# Substitutions in a minibinder against a Vibrio solute-binding protein

The target is a solute-binding protein family 3/N-terminal domain-containing protein from Vibrio.

Target sequence: MVSFWNGNKSPSRQEHEFEVLKLALGTTEVSNDLTDYPDAKDEGNIFNLGADALVTVAGNTKFDRHAFLPVNQPLCMGLLGHRILIVRRQDVSTFSDITEDDLKSLKAGIPATWADADLFRSNGYQVFEQGSLDTIFADLQLGLCDYVALGANEVQAIYHEFAEQFEGLVIEPSMMLYYPFPLVFYVHPEKEPLATEINNGLEQSRNSGALRVLFDKHYGQTVTDMNLLSRRQIELDNPLLPKTFSGFSSELCSSKS

Starting binder: MKELIKSLEDLETEFIKAIEQKGGKITEEEFIRIAKIILEAADFFIKRYEKGLEGEANNRDNY

This is the structural model for those sequences.
Amino acid sequence: MVSFWNGNKSPSRQEHEFEVLKLALGTTEVSNDLTDYPDAKDEGNIFNLGADALVTVAGNTKFDRHAFLPVNQPLCMGLLGHRILIVRRQDVSTFSDITEDDLKSLKAGIPATWADADLFRSNGYQVFEQGSLDTIFADLQLGLCDYVALGANEVQAIYHEFAEQFEGLVIEPSMMLYYPFPLVFYVHPEKEPLATEINNGLEQSRNSGALRVLFDKHYGQTVTDMNLLSRRQIELDNPLLPKTFSGFSSELCSSKS
Amino acid sequence: MKELIKSLEDLETEFIKAIEQKGGKITEEEFIRIAKIILEAADFFIKRYEKGLEGEANNRDNY
Repeated sequence: MVSFWNGNKSPSRQEHEFEVLKLALGTTEVSNDLTDYPDAKDEGNIFNLGADALVTVAGNTKFDRHAFLPVNQPLCMGLLGHRILIVRRQDVSTFSDITEDDLKSLKAGIPATWADADLFRSNGYQVFEQGSLDTIFADLQLGLCDYVALGANEVQAIYHEFAEQFEGLVIEPSMMLYYPFPLVFYVHPEKEPLATEINNGLEQSRNSGALRVLFDKHYGQTVTDMNLLSRRQIELDNPLLPKTFSGFSSELCSSKS
Repeated sequence: MKELIKSLEDLETEFIKAIEQKGGKITEEEFIRIAKIILEAADFFIKRYEKGLEGEANNRDNY
């Protein structure tokens, strides 16, 4: 029985990533541990807490002081790297043609503890790093920041649950930020056979198209609803991206070629 | 309740920062606008607590 830790993430990610692991292993003998660990020290220590495998972004600094076996097979088509903005309604037109230099004069609102803050700063963007996801939208209304950039996989749910009630906030419809943010398996450092099995299963599933079919099942509507294939894009570098992912780019448009 | 208290404490900090951003040049109209935003946010947090929804932000991605 493979112990998959699947906490600290949205239900949509939990559902998709559990199915990806079962696809890669060709078995249903996987436990799905949904326990949340809000302290970064506990998350980075997960392999000492009974987990065999997890999914997170490549280069996650929570694991810098911990041993693990990376499976260098991106599993989510780069989706998380597509960042959609929530902005003040009166500012929407500012973003439609905004240049990178003008965007850098604005402040990104980023909840405390999110790794995005360091990524934005390394690209020369100004950051207002304060509070949590539920309080950041008050900051946006107050003018303490100018936009909140969220993963395309979650922006609609977050807007409807936390931002919509303020009436002065909207999802900006015309553009997005993109940076390479591949999701990969991390495996327990003593379980090399498991890491190899996941790698080979993912490679096989990618080559057969099964991985893409599973992605489309879980995220095809999101890609359509958020217009990810047509939005104007401003690119950021990810300084935490491991060298093995040099050249990794969005796979949303891929026809399996 | 612990998460509600934290959210209200963060909101107080945000209120103070919004006032300070104006650098002592705040108009009465600006102060009232900021105060209304703070009151609206506090009401939202209390209503979520009353519905048992406190803490659901933890069900979002935390990188």

All structures and outcomes here come from computational prediction, and none is measured.

## Mutant 1: D to P at position 10, L to Q at 11, Q to M at 21, I to V at 37

Binder D10 and L11, in helix 1, only graze the target. Q21 hydrogen-bonds to the backbone of target G143, and I37, in helix 2, rests against target Q141 and L142.

With these substitutions applied, predicted binding is greatly reduced, and no reliable pose emerges. Proline may disrupt helix 1, though its effect is not isolated.

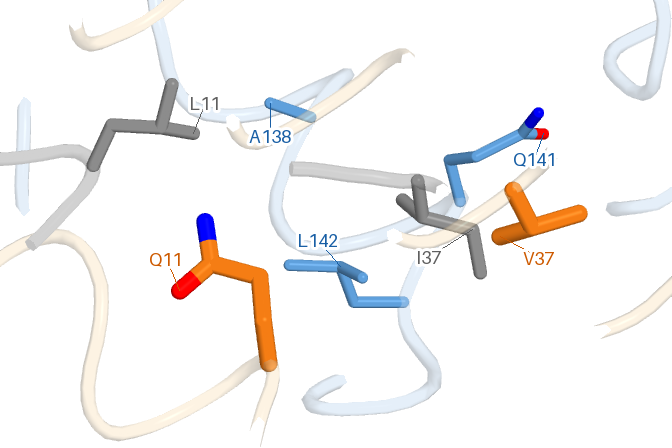
I to V at position 37 and L to Q at 11 near target A138, Q141 and L142, with old side chains gray, new ones orange and target residues blue. Here and below, any dashes link polar atoms that lie close in one sampled model; the text follows the consensus of the predictions, so the two can differ.

## Mutant 2: D to K at position 10, E to H at 14, F to S at 44, R to T at 60

Near the peripheral D10, binder E14 hydrogen-bonds to target T135. F44 lies against target F162 and Q165, while loop residue R60 contacts target L133 and I158 and forms a salt bridge with E161.

Relative to the best design so far, still the start, this mutant is expected to bind far worse. Its placement is uncertain, but losing both aromatic packing and a salt bridge could explain the drop.

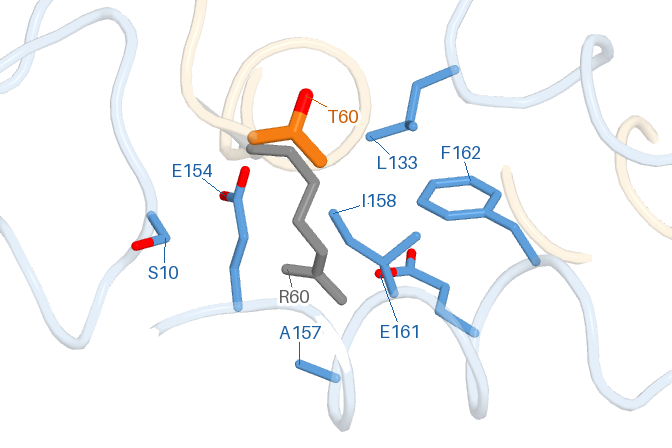
R to T at position 60, near target L133, I158 and E161.

## Mutant 3: N to K at position 59

Binder N59, in the loop, brushes target K9, S10 and D36.

When introduced into this binder, lysine has little effect on predicted binding and is not kept. It forms a salt bridge with target D36, perhaps offset by losses elsewhere, including binder S7's hydrogen bond to target D134.

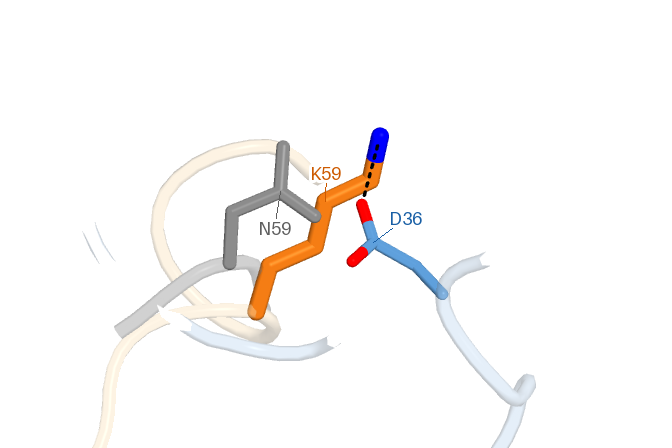
N to K at position 59 beside target D36, with the old binder overlaid on the new pose.

## Mutant 4: A to W at position 18, E to R at 56, N to E at 62, Y to L at 63

Binder A18 touches target L142, E56 sits near target E161, and N62's backbone hydrogen-bonds to target K62. The binder's terminal Y63 nestles against target V57, L80 and F181.

Under these substitutions, the interface is predicted to become much weaker. No dependable pose shows why, although tryptophan may be too bulky for alanine's place.

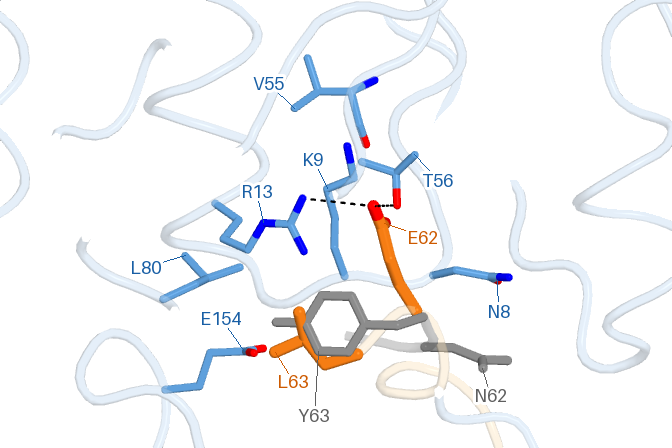
Y to L at position 63 and N to E at 62, near target R13, L80 and E154.

## Mutant 5: D to S at position 10, K to N at 17, F to Y at 44, R to M at 60

Binder K17 hydrogen-bonds to target Q130 and lies along L144. The binder's D10 makes little contact, F44 supplies aromatic packing, and R60 pairs with target E161.

This variant loses predicted affinity and cannot be placed reliably. Methionine cannot preserve the salt bridge, one possible cause among several.

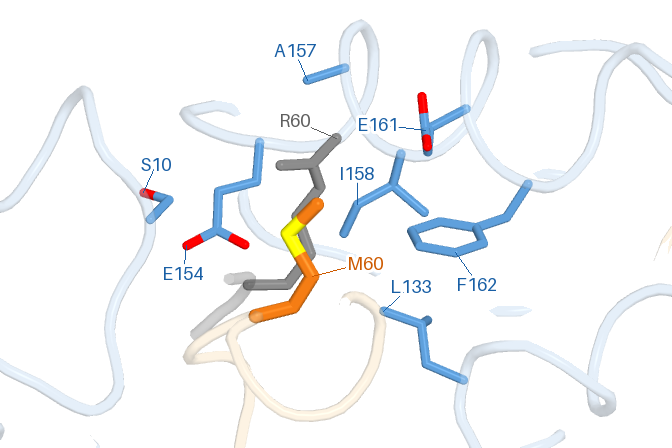
R to M at position 60, near target L133, I158 and E161.

## Mutant 6: I to H at position 37, E to V at 40, F to R at 45, N to L at 62

Along binder helix 2, I37 meets target Q141 and L142, E40 meets target F166, and F45 meets target D134 and T135. Binder N62 contributes its backbone hydrogen bond.

The short version: much worse predicted binding. The pose is unresolved, so the contacts offer no explanation.

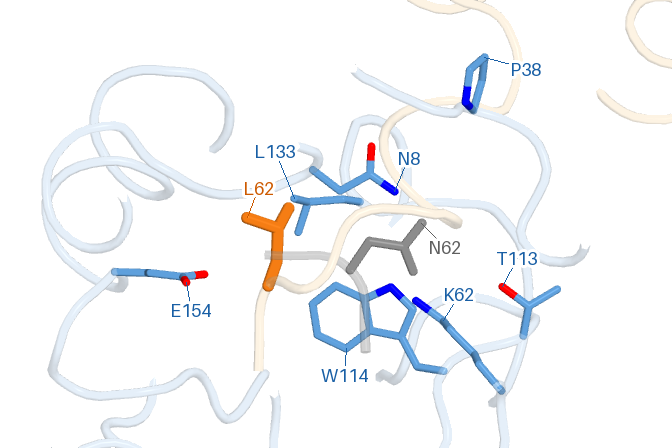
N to L at position 62, near target K62 and W114.

## Mutant 7: A to L at position 57

Binder A57, in the loop, touches target F162.

With leucine in place, predicted binding is roughly maintained, so alanine stays. The larger side chain also reaches target L133, but binder D61 loses its salt bridge to target R13, suggesting a trade-off.

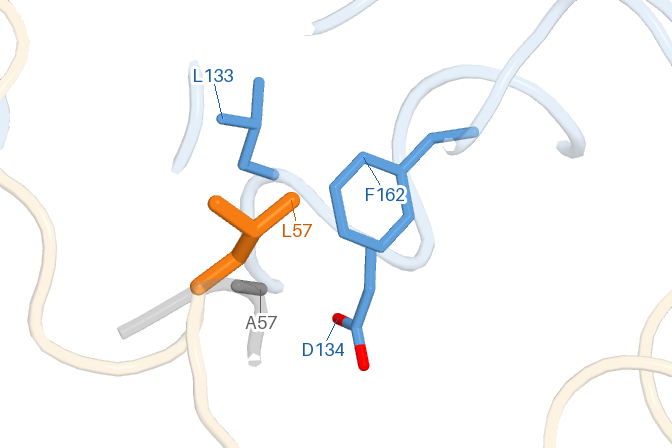
A to L at position 57, near target L133, D134 and F162.

## Mutant 8: Q to E at position 21, F to L at 45, N to Y at 59, D to S at 61

Binder Q21 bonds to target G143, F45 covers target D134 and T135, N59 makes only glancing contact, and D61 pairs with target R13.

Relative to the best design so far, this mutant is expected to bind worse. Without a trustworthy pose, the cause remains open.

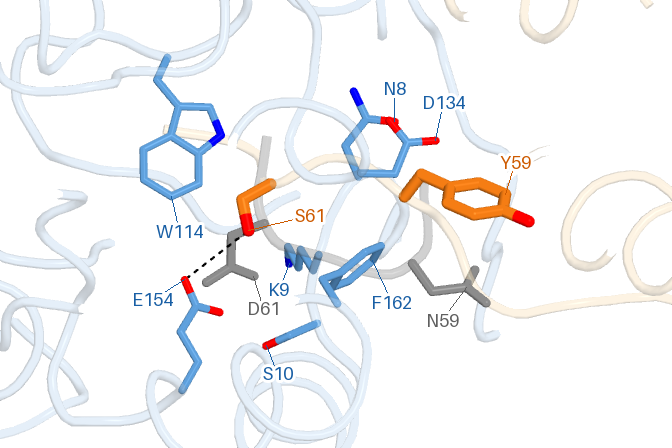
D to S at position 61 and N to Y at 59, near target K9, S10 and E154.

## Mutant 9: F to S at position 44

Binder F44, in helix 2, presses against target F162 and Q165.

When introduced alone, serine impairs predicted binding and leaves the pose uncertain. A small polar side chain presumably cannot replace the ring's hydrophobic packing.

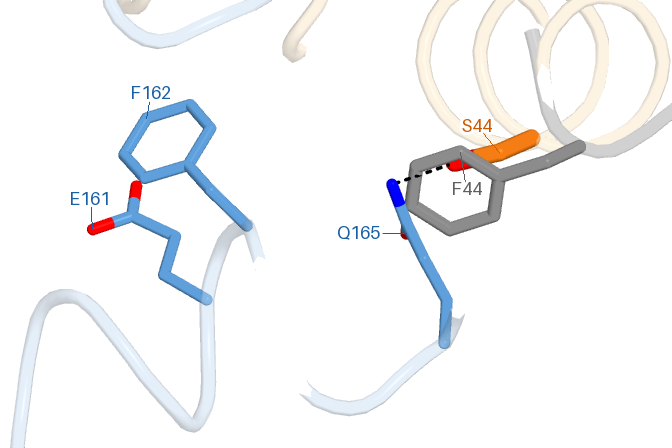
F to S at position 44, near target E161, F162 and Q165.

## Mutant 10: Y to F at position 63

Binder Y63 occupies the hydrophobic patch of target V57, L80 and F181.

Under this substitution, the modelled interface becomes neither clearly stronger nor weaker, and the start remains best. Phenylalanine only skims target W114, A115, D116 and F181; the looser contact does not explain the unchanged outcome.

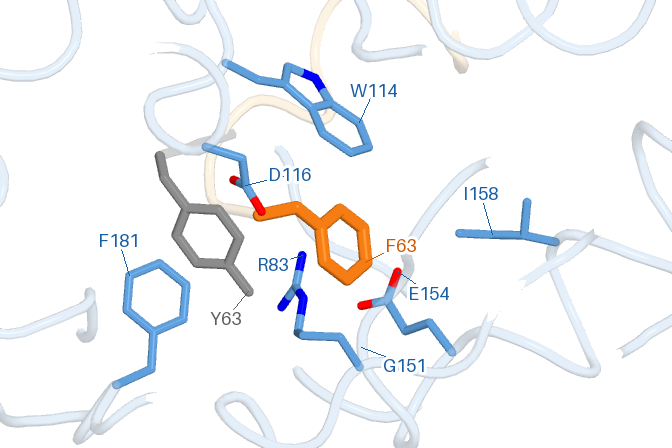
Y to F at position 63 near target W114, D116 and F181, with the old binder overlaid on the new pose.

## Mutant 11: E to S at position 14

Binder E14, in helix 1, hydrogen-bonds to target T135 and lies against the similarly charged D139.

The serine variant gains substantially in predicted affinity and becomes the best design so far. S14 hydrogen-bonds to target Q130 and D139, while binder D10 and T13 settle against target T135 and Q130, respectively. A short, neutral side chain probably relieves repulsion and lets the helix fit more closely.

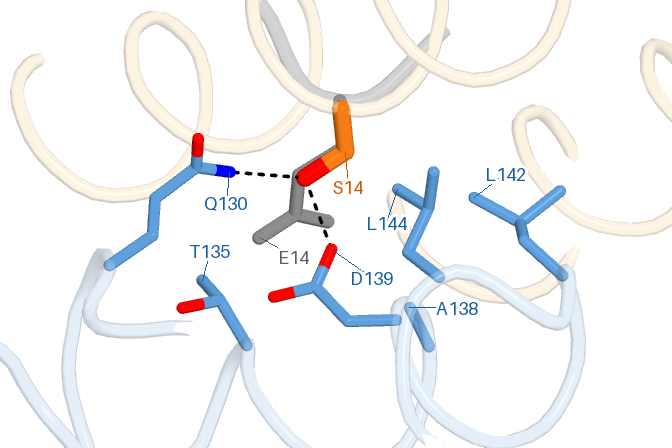
E to S at position 14, near target Q130, T135 and D139.

## Mutant 12: E to S at position 40, R to W at 48, R to E at 60, D to S at 61

Binder E40 touches target F166, and both arginines form salt bridges with target E161. Binder D61 now bonds to target S10, R13, N153 and E154.

The short version: far worse predicted binding than with S14 alone. Both bridges to target E161 vanish, although W48 still touches target F162. Binder S40 and S61 make little contact, and E60 approaches target E154. Lost charge pairing and added repulsion plausibly contribute.

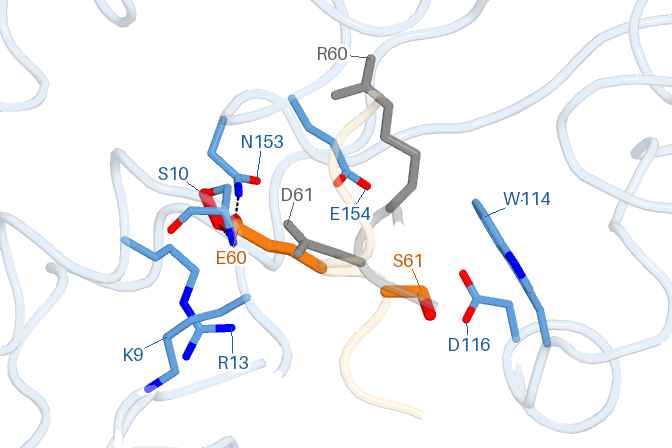
R to E at position 60 and D to S at 61 near target S10, R13 and E154, with the old binder overlaid on the new pose.

## Mutant 13: N to K at position 59, alongside S14

In the best design so far, binder N59 hydrogen-bonds to target D36.

With lysine substituted, predicted binding is again about maintained, and the change is not kept. A backbone-to-backbone hydrogen bond with target S10 replaces the old bond, apparently an even exchange.

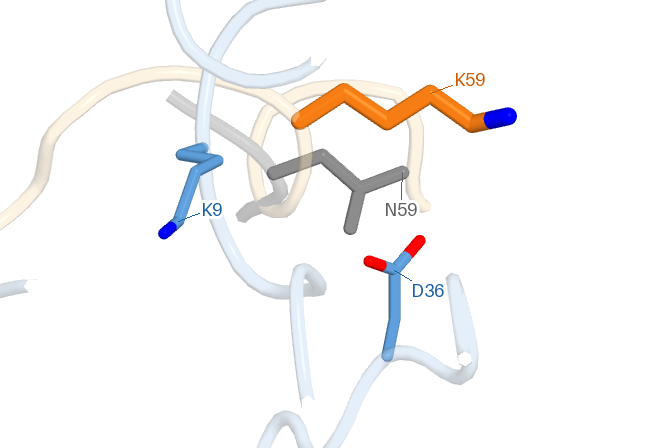
N to K at position 59, near target K9 and D36.

## Mutant 14: E to Y at position 3, F to N at 45, N to K at 59, D to G at 61

Binder E3, in helix 1, has no stable contact. F45 covers target D134 and T135, N59 bonds to target D36, and D61 pairs with target R13 while lying near acidic E154.

Relative to the best design so far, this mutant is expected to bind better, and all four substitutions carry forward. Y3 rests on target P38, N45 hydrogen-bonds to target D134's backbone, and K59 forms a salt bridge with target D36. G61 loses the pairing with target R13 but keeps a backbone hydrogen bond to E154. New contacts and reduced repulsion may both help, but no single substitution can be credited.

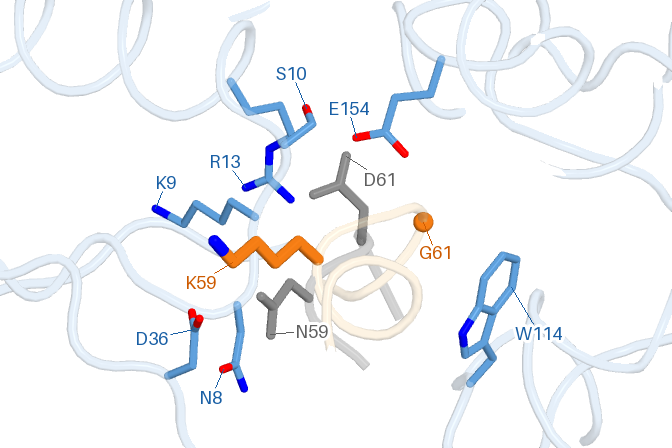
D to G at position 61 and N to K at 59, near target R13, D36 and E154.

## Mutant 15: R to K at position 48, N to L at 58, K to R at 59, Y to F at 63

Binder R48 and K59 pair with target E161 and D36, respectively. N58 hardly engages the target, while Y63 covers its hydrophobic patch and hydrogen-bonds to target R83.

When introduced together, these substitutions have little effect on predicted binding and are not kept. K48 pairs with target D134 instead, and L58 contacts target N8, D36 and P38. Binder R59 retains the salt bridge and F63 the hydrophobic packing. Conserved charge and ring shape probably explain the tolerance.

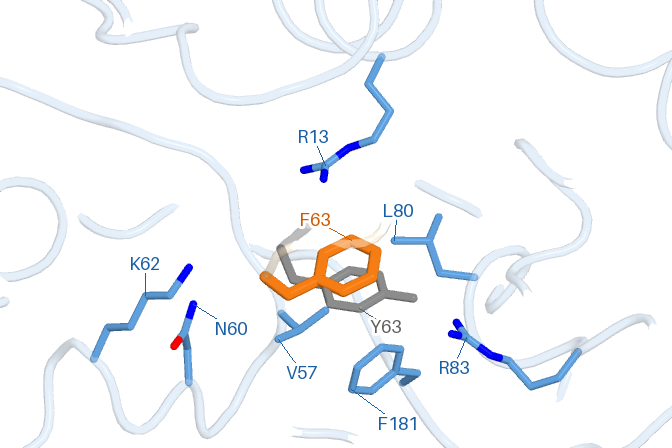
Y to F at position 63, near target V57, L80, R83 and F181.

## What the predictions favor

Mutant 14 ranks best overall, with far better predicted binding than the start. It carries Y3, S14, N45, K59 and G61.

Final binder: MKYLIKSLEDLETSFIKAIEQKGGKITEEEFIRIAKIILEAADFNIKRYEKGLEGEANKRGNY

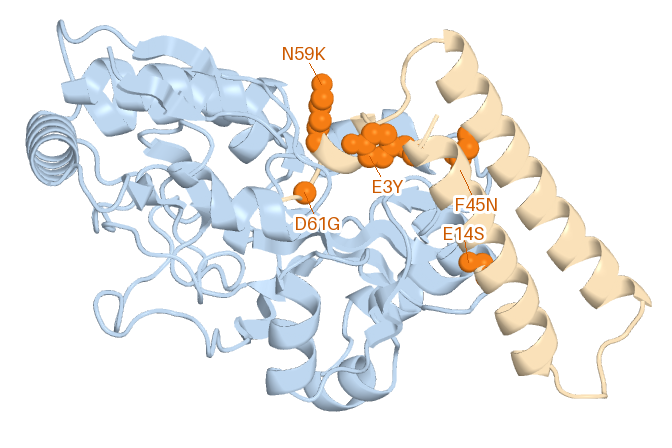
The final complex, with the target pale blue, the binder pale orange and side chains that differ from the start as orange spheres.

The clearest preferences are a small, neutral hydrogen-bonding residue at binder position 14, facing target Q130 and D139, and phenylalanine over serine at 44, against target F162. Nonpolar binder residues at 18, 34 and 37 surround target L142, though none is tested alone.

More tentatively, the predictions favor positive side chains at binder positions 48 and 60, near target E161, and an aromatic ring at 63. Positions 57 and 59 tolerate some variation, while Y3, N45, K59 and G61 are supported only as a group.

The predictions argue against placing an acidic side chain beside target D139 or stripping the ring from binder position 44. Acidic residues near target E154 and proline within binder helix 1 also look unfavorable, although that evidence comes only from combined substitutions.